# Substitutions in a minibinder against a hemerythrin-like protein

The target, a hemerythrin-like domain-containing protein or one domain of it: MKFAIPSSLKAEHEELHAELAQAIKAGGRTGEAAAAVAKLMHPHFVKEEEFALPPLGLLAALSRGQIEDGMADVVKMTDQLEAELPGMLAEHRHIVAALEALVDAAKAENKPHHVRFAKKLISHARAEEEVSYPTALLIGRFVKALLAGGKPKVA

The starting minibinder, 68 residues long: QKDFMLKILIEYLRKLKKLLKLIKEIIEDAGDDDADDLKEILEEVKKILKNVRKYIKEQEEEDEEDKR

Modelled complex:
Amino acid sequence: MKFAIPSSLKAEHEELHAELAQAIKAGGRTGEAAAAVAKLMHPHFVKEEEFALPPLGLLAALSRGQIEDGMADVVKMTDQLEAELPGMLAEHRHIVAALEALVDAAKAENKPHHVRFAKKLISHARAEEEVSYPTALLIGRFVKALLAGGKPKVA
Amino acid sequence: QKDFMLKILIEYLRKLKKLLKLIKEIIEDAGDDDADDLKEILEEVKKILKNVRKYIKEQEEEDEEDKR
């Protein structure tokens, strides 16, 4: 069995893309601020889907004590996440700053739906820093430990 | 609107709690000399779980405010 991005996380990224597109269509200062967010967010999400999120697809199997033949491939992804992490955190800071400008624009134009969206995306970035990225890196460390010691000795 | 964040956090909570239990069992079986890396991993799982619980609580508070 191959691992892939957990379907709930992929669905969330798809919804965030759709909500951002709606903010751009709103026009005005809101649309301009949303376009600035999109310029930063789209390439960042590509990186996440390439190497940061796929390791999370292994979490369910690992939690059941199951070993997959493709586990060594996840180490390549988590090594890349570890190397890229300072840059991805810097990208989050730029995205959050652009989202704060979107909040201001949407408030000034009385567009509360887009205010809520911008705040949702800020929360998404924070949760990635405190939950998703650490979990992916932990998975890589756990798999390395298993491969170095041979197969796990769990019933 | 669907609440993807809360659903995702609950999935993390369930999976990480199971992983925590599994790592504890491996540590118990391995003895003192071979468990140091796993003990560090165990502590990191606990840290992540604290953050998951924090965000679940924040999402529940947002949902309650929206219902007013």

The site was largely helical. The target's Leu9, Leu56, Leu59, Val131, Leu138 and Phe142 offered a nonpolar surface, accompanied by charged residues such as Glu12, Glu130 and Arg141. Two binder helices lay against it, and each step made substitutions in the running best binder. All structures and binding effects here were model predictions, so experiments might show something different.

## Step 1: I8L + I26F

The binder's Ile8, in helix 1, touched the target's Ser8, Leu9 and Glu12, while Ile26, further along, met the target's Phe142 and Val154. The predicted affinity of the I8L + I26F variant sank far below that of the running best.

Leu8 kept only the target's Leu9, and Phe26 lay against its Phe142, Leu146 and Pro152. Both side chains remained hydrophobic, so shape may have been the problem. The starting design was kept.

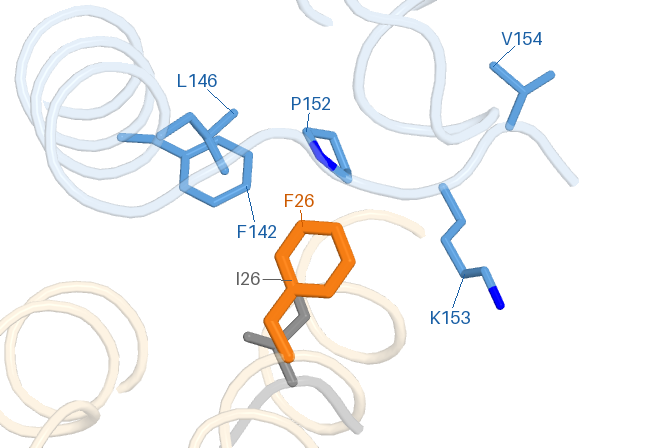
I26F near the target's Phe142, Leu146 and Pro152, with the old side chain gray, the new one orange and target residues blue. These views use one predicted model apiece and draw its polar contacts as dashes; the description keeps to bonds found in a majority of the models.

## Step 2: M5F + L16E

In helix 1, Met5 rested on the target's His124 and Ala127, and Leu16 on its Leu59. The predicted change in binding for M5F + L16E was a large decrease.

The binder could not be placed reliably, and the pair was dropped. A carboxylate beside leucine would be costly to desolvate, and a rigid ring might not fit where flexible methionine had.

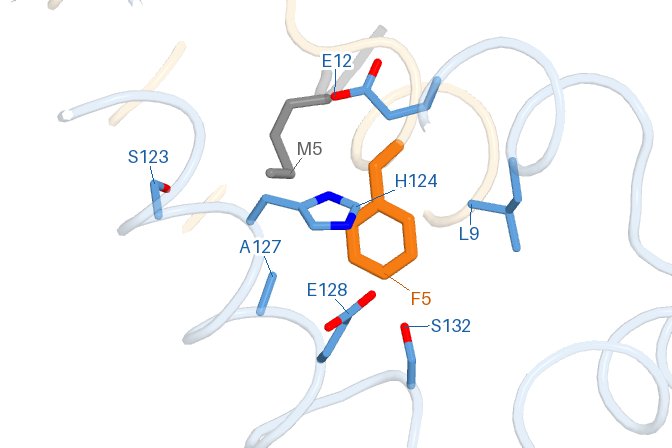
M5F with the target's Glu12, His124 and Ala127.

## Step 3: L38I + I48K

In helix 2, Leu38 contacted the target's Phe142, and Ile48 sat against its Val131, Pro134 and Thr135. Given L38I + I48K, modelled binding dropped sharply.

No dependable arrangement emerged, and neither substitution was kept. Lysine's charge on a mostly nonpolar patch was a plausible cause, though L38I could have contributed.

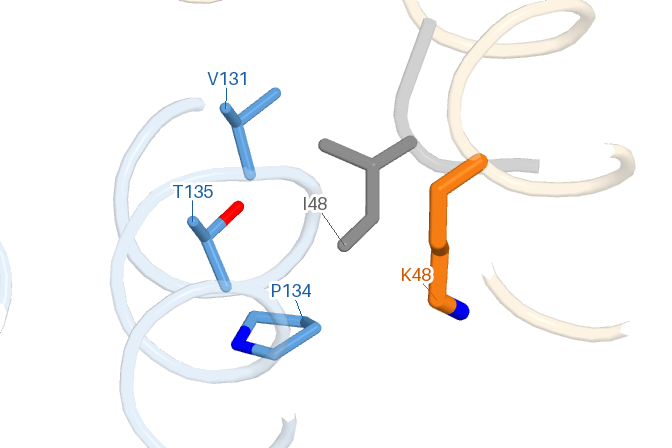
I48K with the target's Val131, Pro134 and Thr135.

## Step 4: K18R + V52P

Lys18 in helix 1 only grazed the target's Ser63, whereas Val52 in helix 2 leaned on its Val131. K18R + V52P rendered the binder much less potent in predicted binding.

Its position on the target became uncertain, and the variant was discarded. Arginine preserved the charge, but proline lacks the amide hydrogen needed within a helix and may have distorted helix 2.

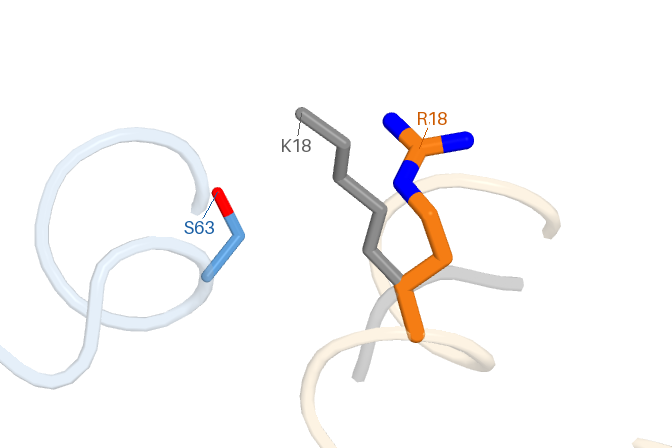
K18R beside the target's Ser63.

## Step 5: F4W + Y12N

In helix 1, Phe4 covered the target's Ala11, Glu12 and Glu15. Tyr12 touched the target's Leu56, Val131 and Thr135 and hydrogen-bonded to its Ser132. With the binder modified through F4W + Y12N, expected affinity fell steeply.

The model gave no trustworthy complex, so the starting design stood. Tryptophan may have been too bulky, or asparagine, a polar residue and poor helix former, unsuited to these surroundings.

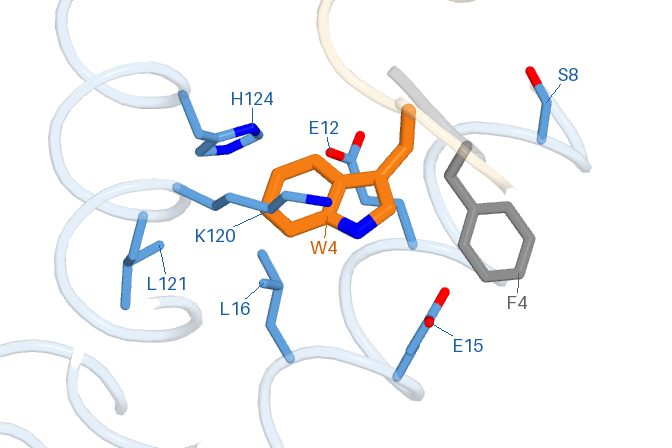
F4W with the target's Glu12, Glu15 and His124.

## Step 6: Y12L + V52E

The binder's Tyr12 and Val52 both touched the target's Val131, and Tyr12 also bonded to its Ser132. The binder with Y12L + V52E was predicted to underperform the running best and was set aside.

Leu12 met the target's Leu59 and Thr135, without the hydrogen bond. Glu52 stayed on the target's Val131, and the binder's Lys54 lost its salt bridge to the target's Glu130. An acid on a nonpolar spot near Glu130 may have been unfavorable.

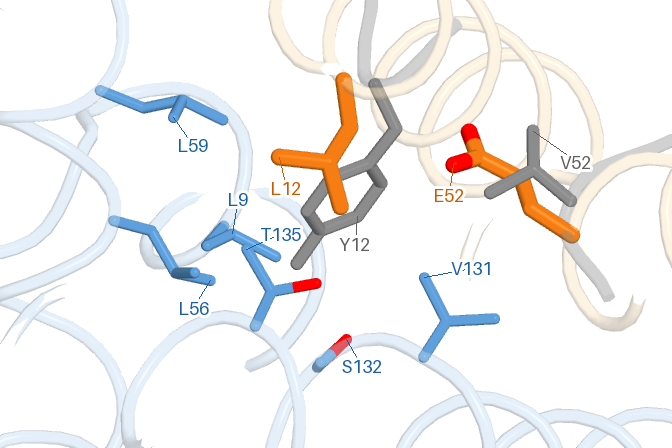
Y12L + V52E with the target's Leu59, Val131, Ser132 and Thr135.

## Step 7: F4L + L19I

Phe4 lay over the target's Ala11, Glu12 and Glu15, and Leu19, midway along helix 1, touched its Ser63 and Phe142. Predicted affinity for F4L + L19I ended well below the running best.

Leu4 reached the target's Ser8 but lost Glu15, while Ile19 gained its Leu59 and Leu62 but lost Phe142. The binder's Leu16 and Leu38 also lost their partners. The new shapes may have fitted less closely, and neither was retained.

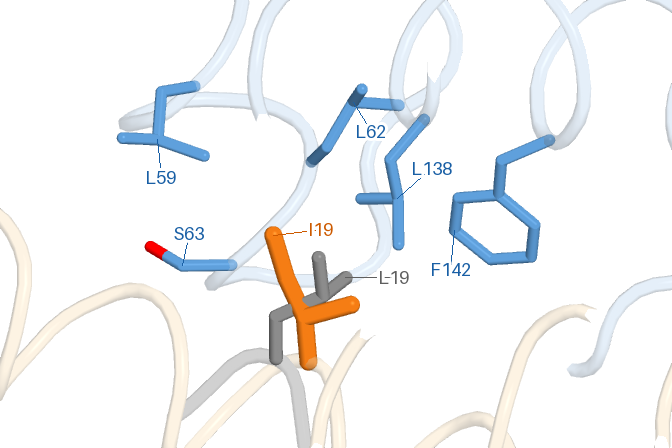
L19I with the target's Leu59, Leu62, Ser63 and Phe142.

## Step 8: L16G + V45G

Leu16 in helix 1 contacted the target's Leu59, and Val45 in helix 2 its Leu138. The computed effect of L16G + V45G on binding was a decrease.

Gly16 made no lasting contact, and Gly45 hardly reached the target's Leu138. Glycine removes nonpolar surface and loosens helices, either of which could explain the loss. The pair was rejected.

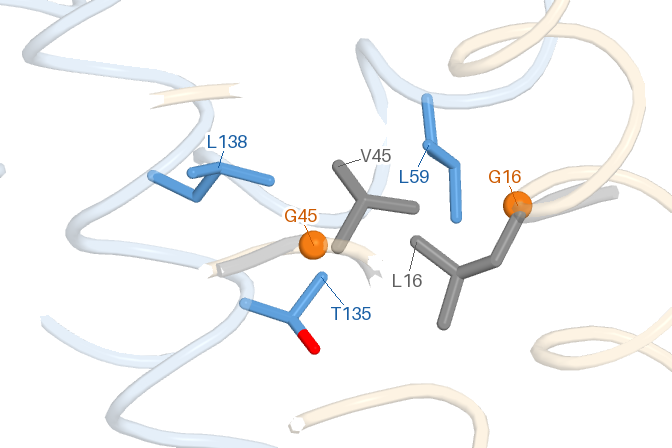
L16G + V45G with the target's Leu59, Thr135 and Leu138.

## Step 9: M5V + E40D

Met5 touched the target's His124 and Ala127, and Glu40 in helix 2 formed a salt bridge with its Arg141. Given M5V + E40D, predicted binding dropped greatly.

No convincing binding mode remained, and the variant was abandoned. Both replacements were shorter and less favorable in a helix, so reach or helix stability may have suffered.

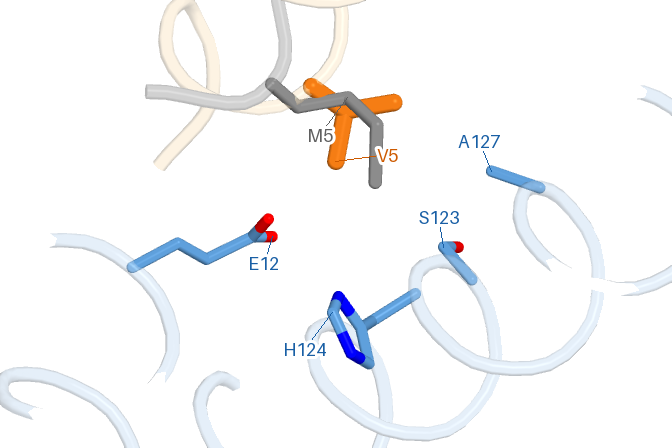
M5V with the target's Glu12, His124 and Ala127.

## Step 10: I41L + Y55Q

In helix 2, Ile41 nestled against the target's Leu138, Arg141 and Phe142. Tyr55 spread across the target's Arg126, Ala127 and Val131 and hydrogen-bonded to its Glu130. I41L + Y55Q made the binder more potent in predicted binding, and it became the running best.

Leu41 kept the same partners, while Gln55 preserved the bond to the target's Glu130 without the ring's broad packing. The contacts did not explain the gain, although leucine's greater preference for helices may have helped.

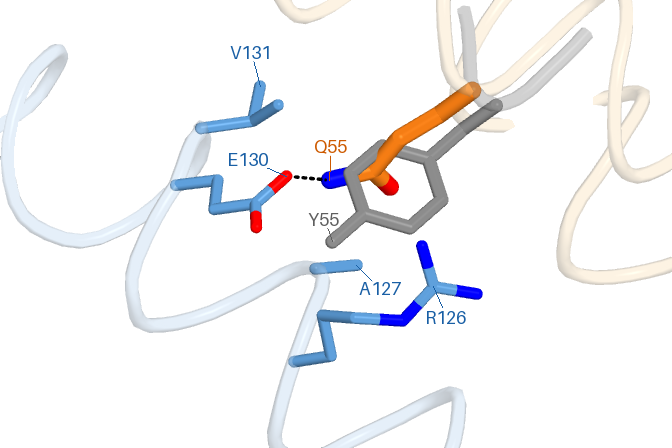
Y55Q with the target's Arg126, Ala127, Glu130 and Val131.

## Step 11: Y12A + E62M

Tyr12 still lay among the target's Leu56, Val131, Ser132 and Thr135, whereas Glu62, late in helix 2, had no regular partner. With these substitutions, the binder's expected affinity rose, and both were carried forward.

Ala12 had no persistent contact, but Met62 reached the target's Lys120 and Ser123. Methionine could have gained by covering lysine's hydrocarbon stem, and alanine suits a helix. Their shares were not separated, but the tyrosine was evidently dispensable in this combination.

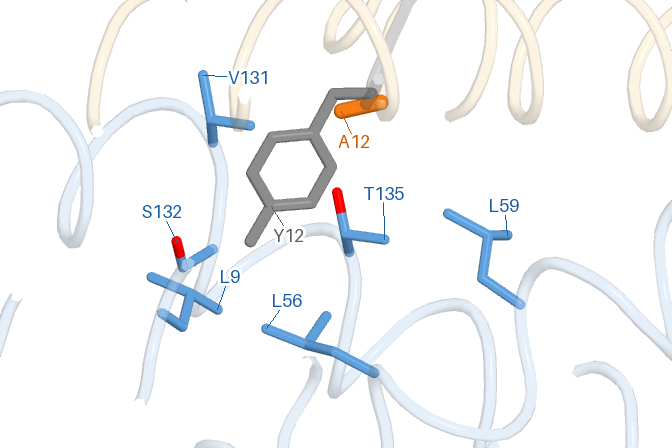
Y12A with the target's Leu56, Val131, Ser132 and Thr135.

## Step 12: L38K + N51F

In helix 2, Leu38 now just brushed the target's Phe142, and Asn51 lay against its Glu130, hydrogen-bonding to the backbone. The binder with L38K + N51F was predicted to underperform the running best by a wide margin.

It had no well-defined placement and was dropped. Phenylalanine's side chain could not make asparagine's hydrogen bond, and lysine may have disturbed nonpolar packing around position 38.

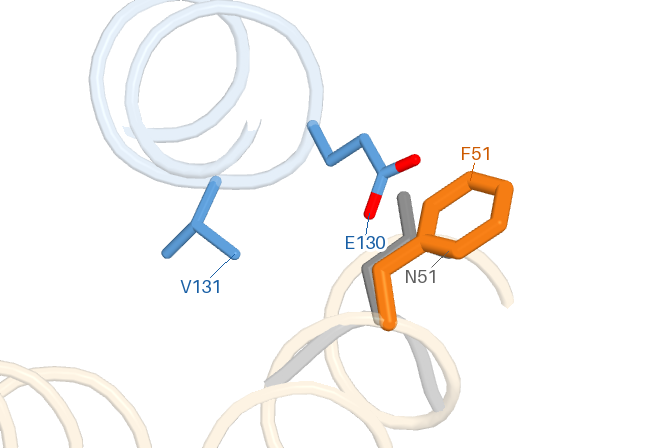
N51F with the target's Glu130 and Val131.

## Step 13: L41D + Q55H

Leu41 contacted the target's Leu138, Arg141 and Phe142, while Gln55 touched its Ala127 and bonded to its Glu130. The variant's predicted affinity sank far below the running best, which was retained.

Asp41 formed a salt bridge with the target's Arg141 but lost Phe142. His55 kept the hydrogen bond and added contact with the target's Arg126. The new salt bridge probably did not repay the cost of putting charge on a hydrophobic patch, though histidine's part was unresolved.

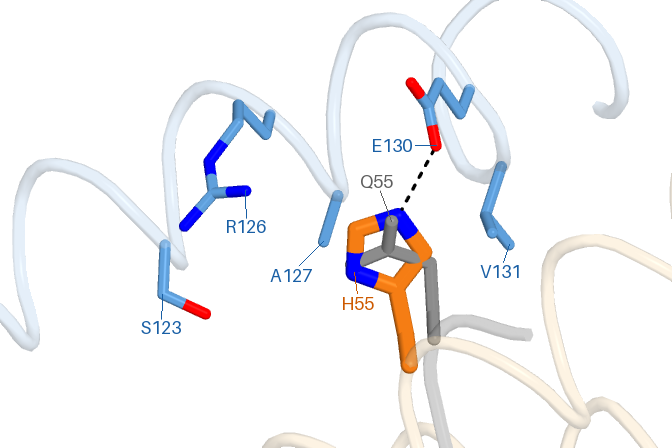
Q55H with the target's Arg126, Ala127 and Glu130.

## Step 14: I8V + I23P

In helix 1, Ile8 touched the target's Ser8 and Leu9, and Ile23 only skimmed its Phe142. The computed change in binding was a large decrease.

The binder shifted, neither new residue held a contact, and its Phe4 left the target's Ala11 and Glu12. Proline may have bent the helix, and valine may have been too short. Neither was kept.

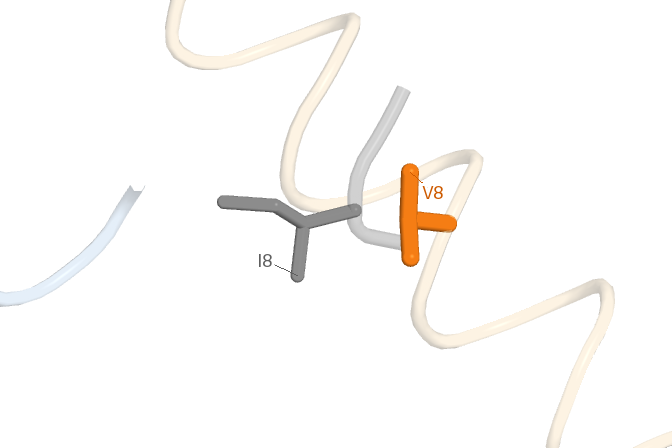
I8V, with the old binder laid onto the new pose and no target residue close enough to draw.

## Step 15: I8F + K15D

Ile8 again started on the target's Ser8 and Leu9, while Lys15, also in helix 1, lay against its Leu59 and Ala60. Given I8F + K15D, modelled binding rose, and this variant became the running best.

Phe8 kept the target's Leu9 and extended to its Pro6 and Leu56, perhaps using room vacated by the binder's Tyr12. Asp15 kept lysine's partners despite the reversed charge. Broader nonpolar packing was a plausible explanation, but I8F was not tested alone.

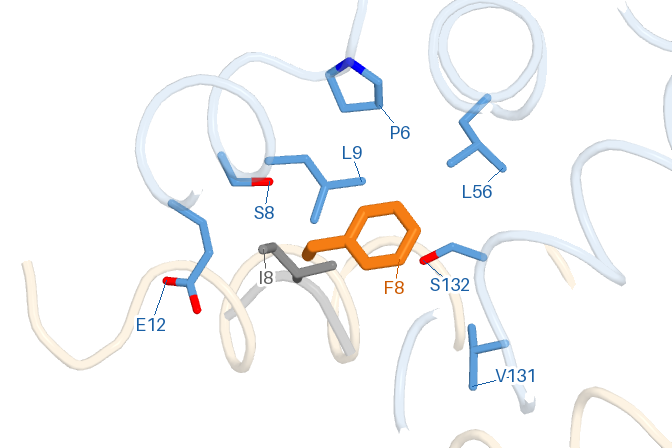
I8F with the target's Pro6, Leu9 and Leu56.

## Step 16: M5H + K54Y

Met5 now touched the target's Leu9, His124 and Ala127, and Lys54 in helix 2 formed a salt bridge with its Glu130. M5H + K54Y left the binder about equally potent in predicted binding, so the running best stayed.

His5 hydrogen-bonded to the target's Glu12, while Tyr54 found no stable partner. The new bond may have offset the losses, or the salt bridge may have contributed little.

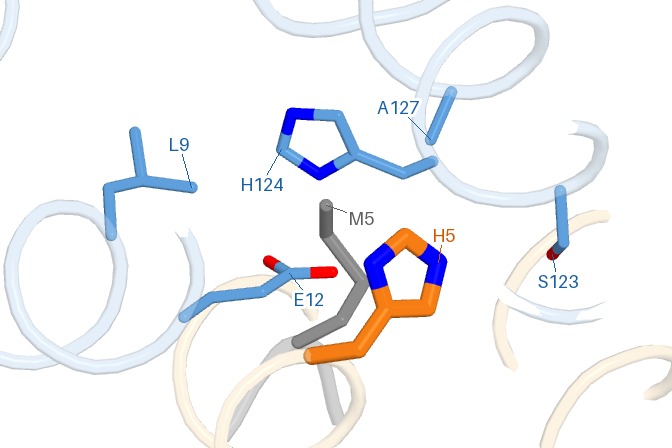
M5H with the target's Leu9, Glu12, His124 and Ala127.

## Step 17: K7I + V52T

Lys7 in helix 1 touched the target's Ser8, and Val52 its Val131. With the binder modified through K7I + V52T, expected affinity held roughly steady, and the pair was not adopted.

Ile7 and Thr52 kept those same partners. Threonine is uncharged and shaped like valine, which may explain why it was tolerated.

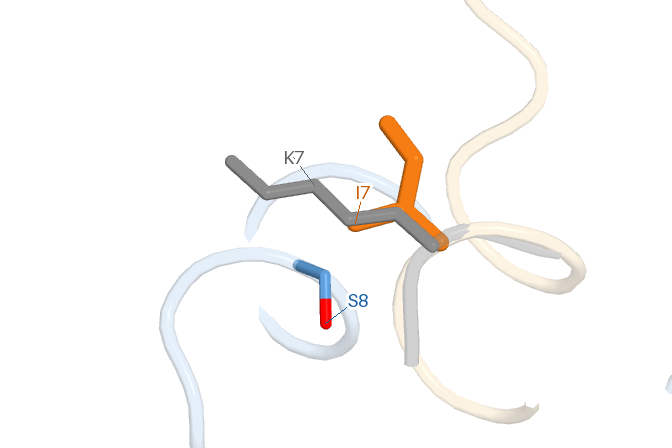
K7I beside the target's Ser8.

## The final design

The best design came from step 15 and carried I8F + Y12A + K15D + I41L + Y55Q + E62M. It was predicted to bind far better than the start, with a confidently modelled interface.

Its sequence: QKDFMLKFLIEALRDLKKLLKLIKEIIEDAGDDDADDLKELLEEVKKILKNVRKQIKEQEEMDEEDKR

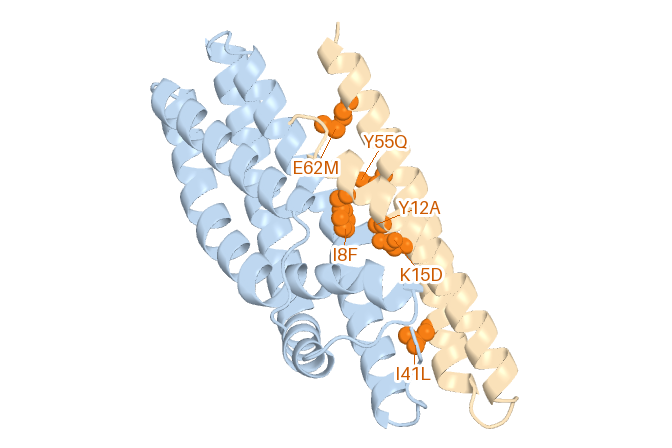
The final complex, with the target pale blue, the binder pale orange and side chains that differ from the start as orange spheres.

## What the predictions favor

Because substitutions came in pairs, preferences at single positions remained inferences. On binder helix 1, the predictions favored phenylalanine at 4 over the target's Ala11, Glu12 and Glu15, and at 8 against its Pro6, Leu9 and Leu56, with a small residue at 12. They favored leucine at 16 and 19, facing the target's Leu59 and Phe142 respectively. Position 5 accommodated methionine or, alongside K54Y, histidine.

On helix 2, they favored aliphatic side chains at 41, 45 and 48 along the target's Leu138, and valine or similarly shaped threonine at 52 against its Val131. Polar partners completed the interface: the binder's Asn51 and Gln55 bonded to the target's Glu130, and the binder's Glu40 paired with the target's Arg141. Methionine at 62 extended coverage to the target's Lys120 and Ser123.

The predictions disfavored variants with charge at binder positions 16, 38, 41, 48 or 52, or with proline or glycine within the helices. Even conservative hydrophobic exchanges appeared in large predicted losses, suggesting that this target needed matching shapes as well as nonpolar surface.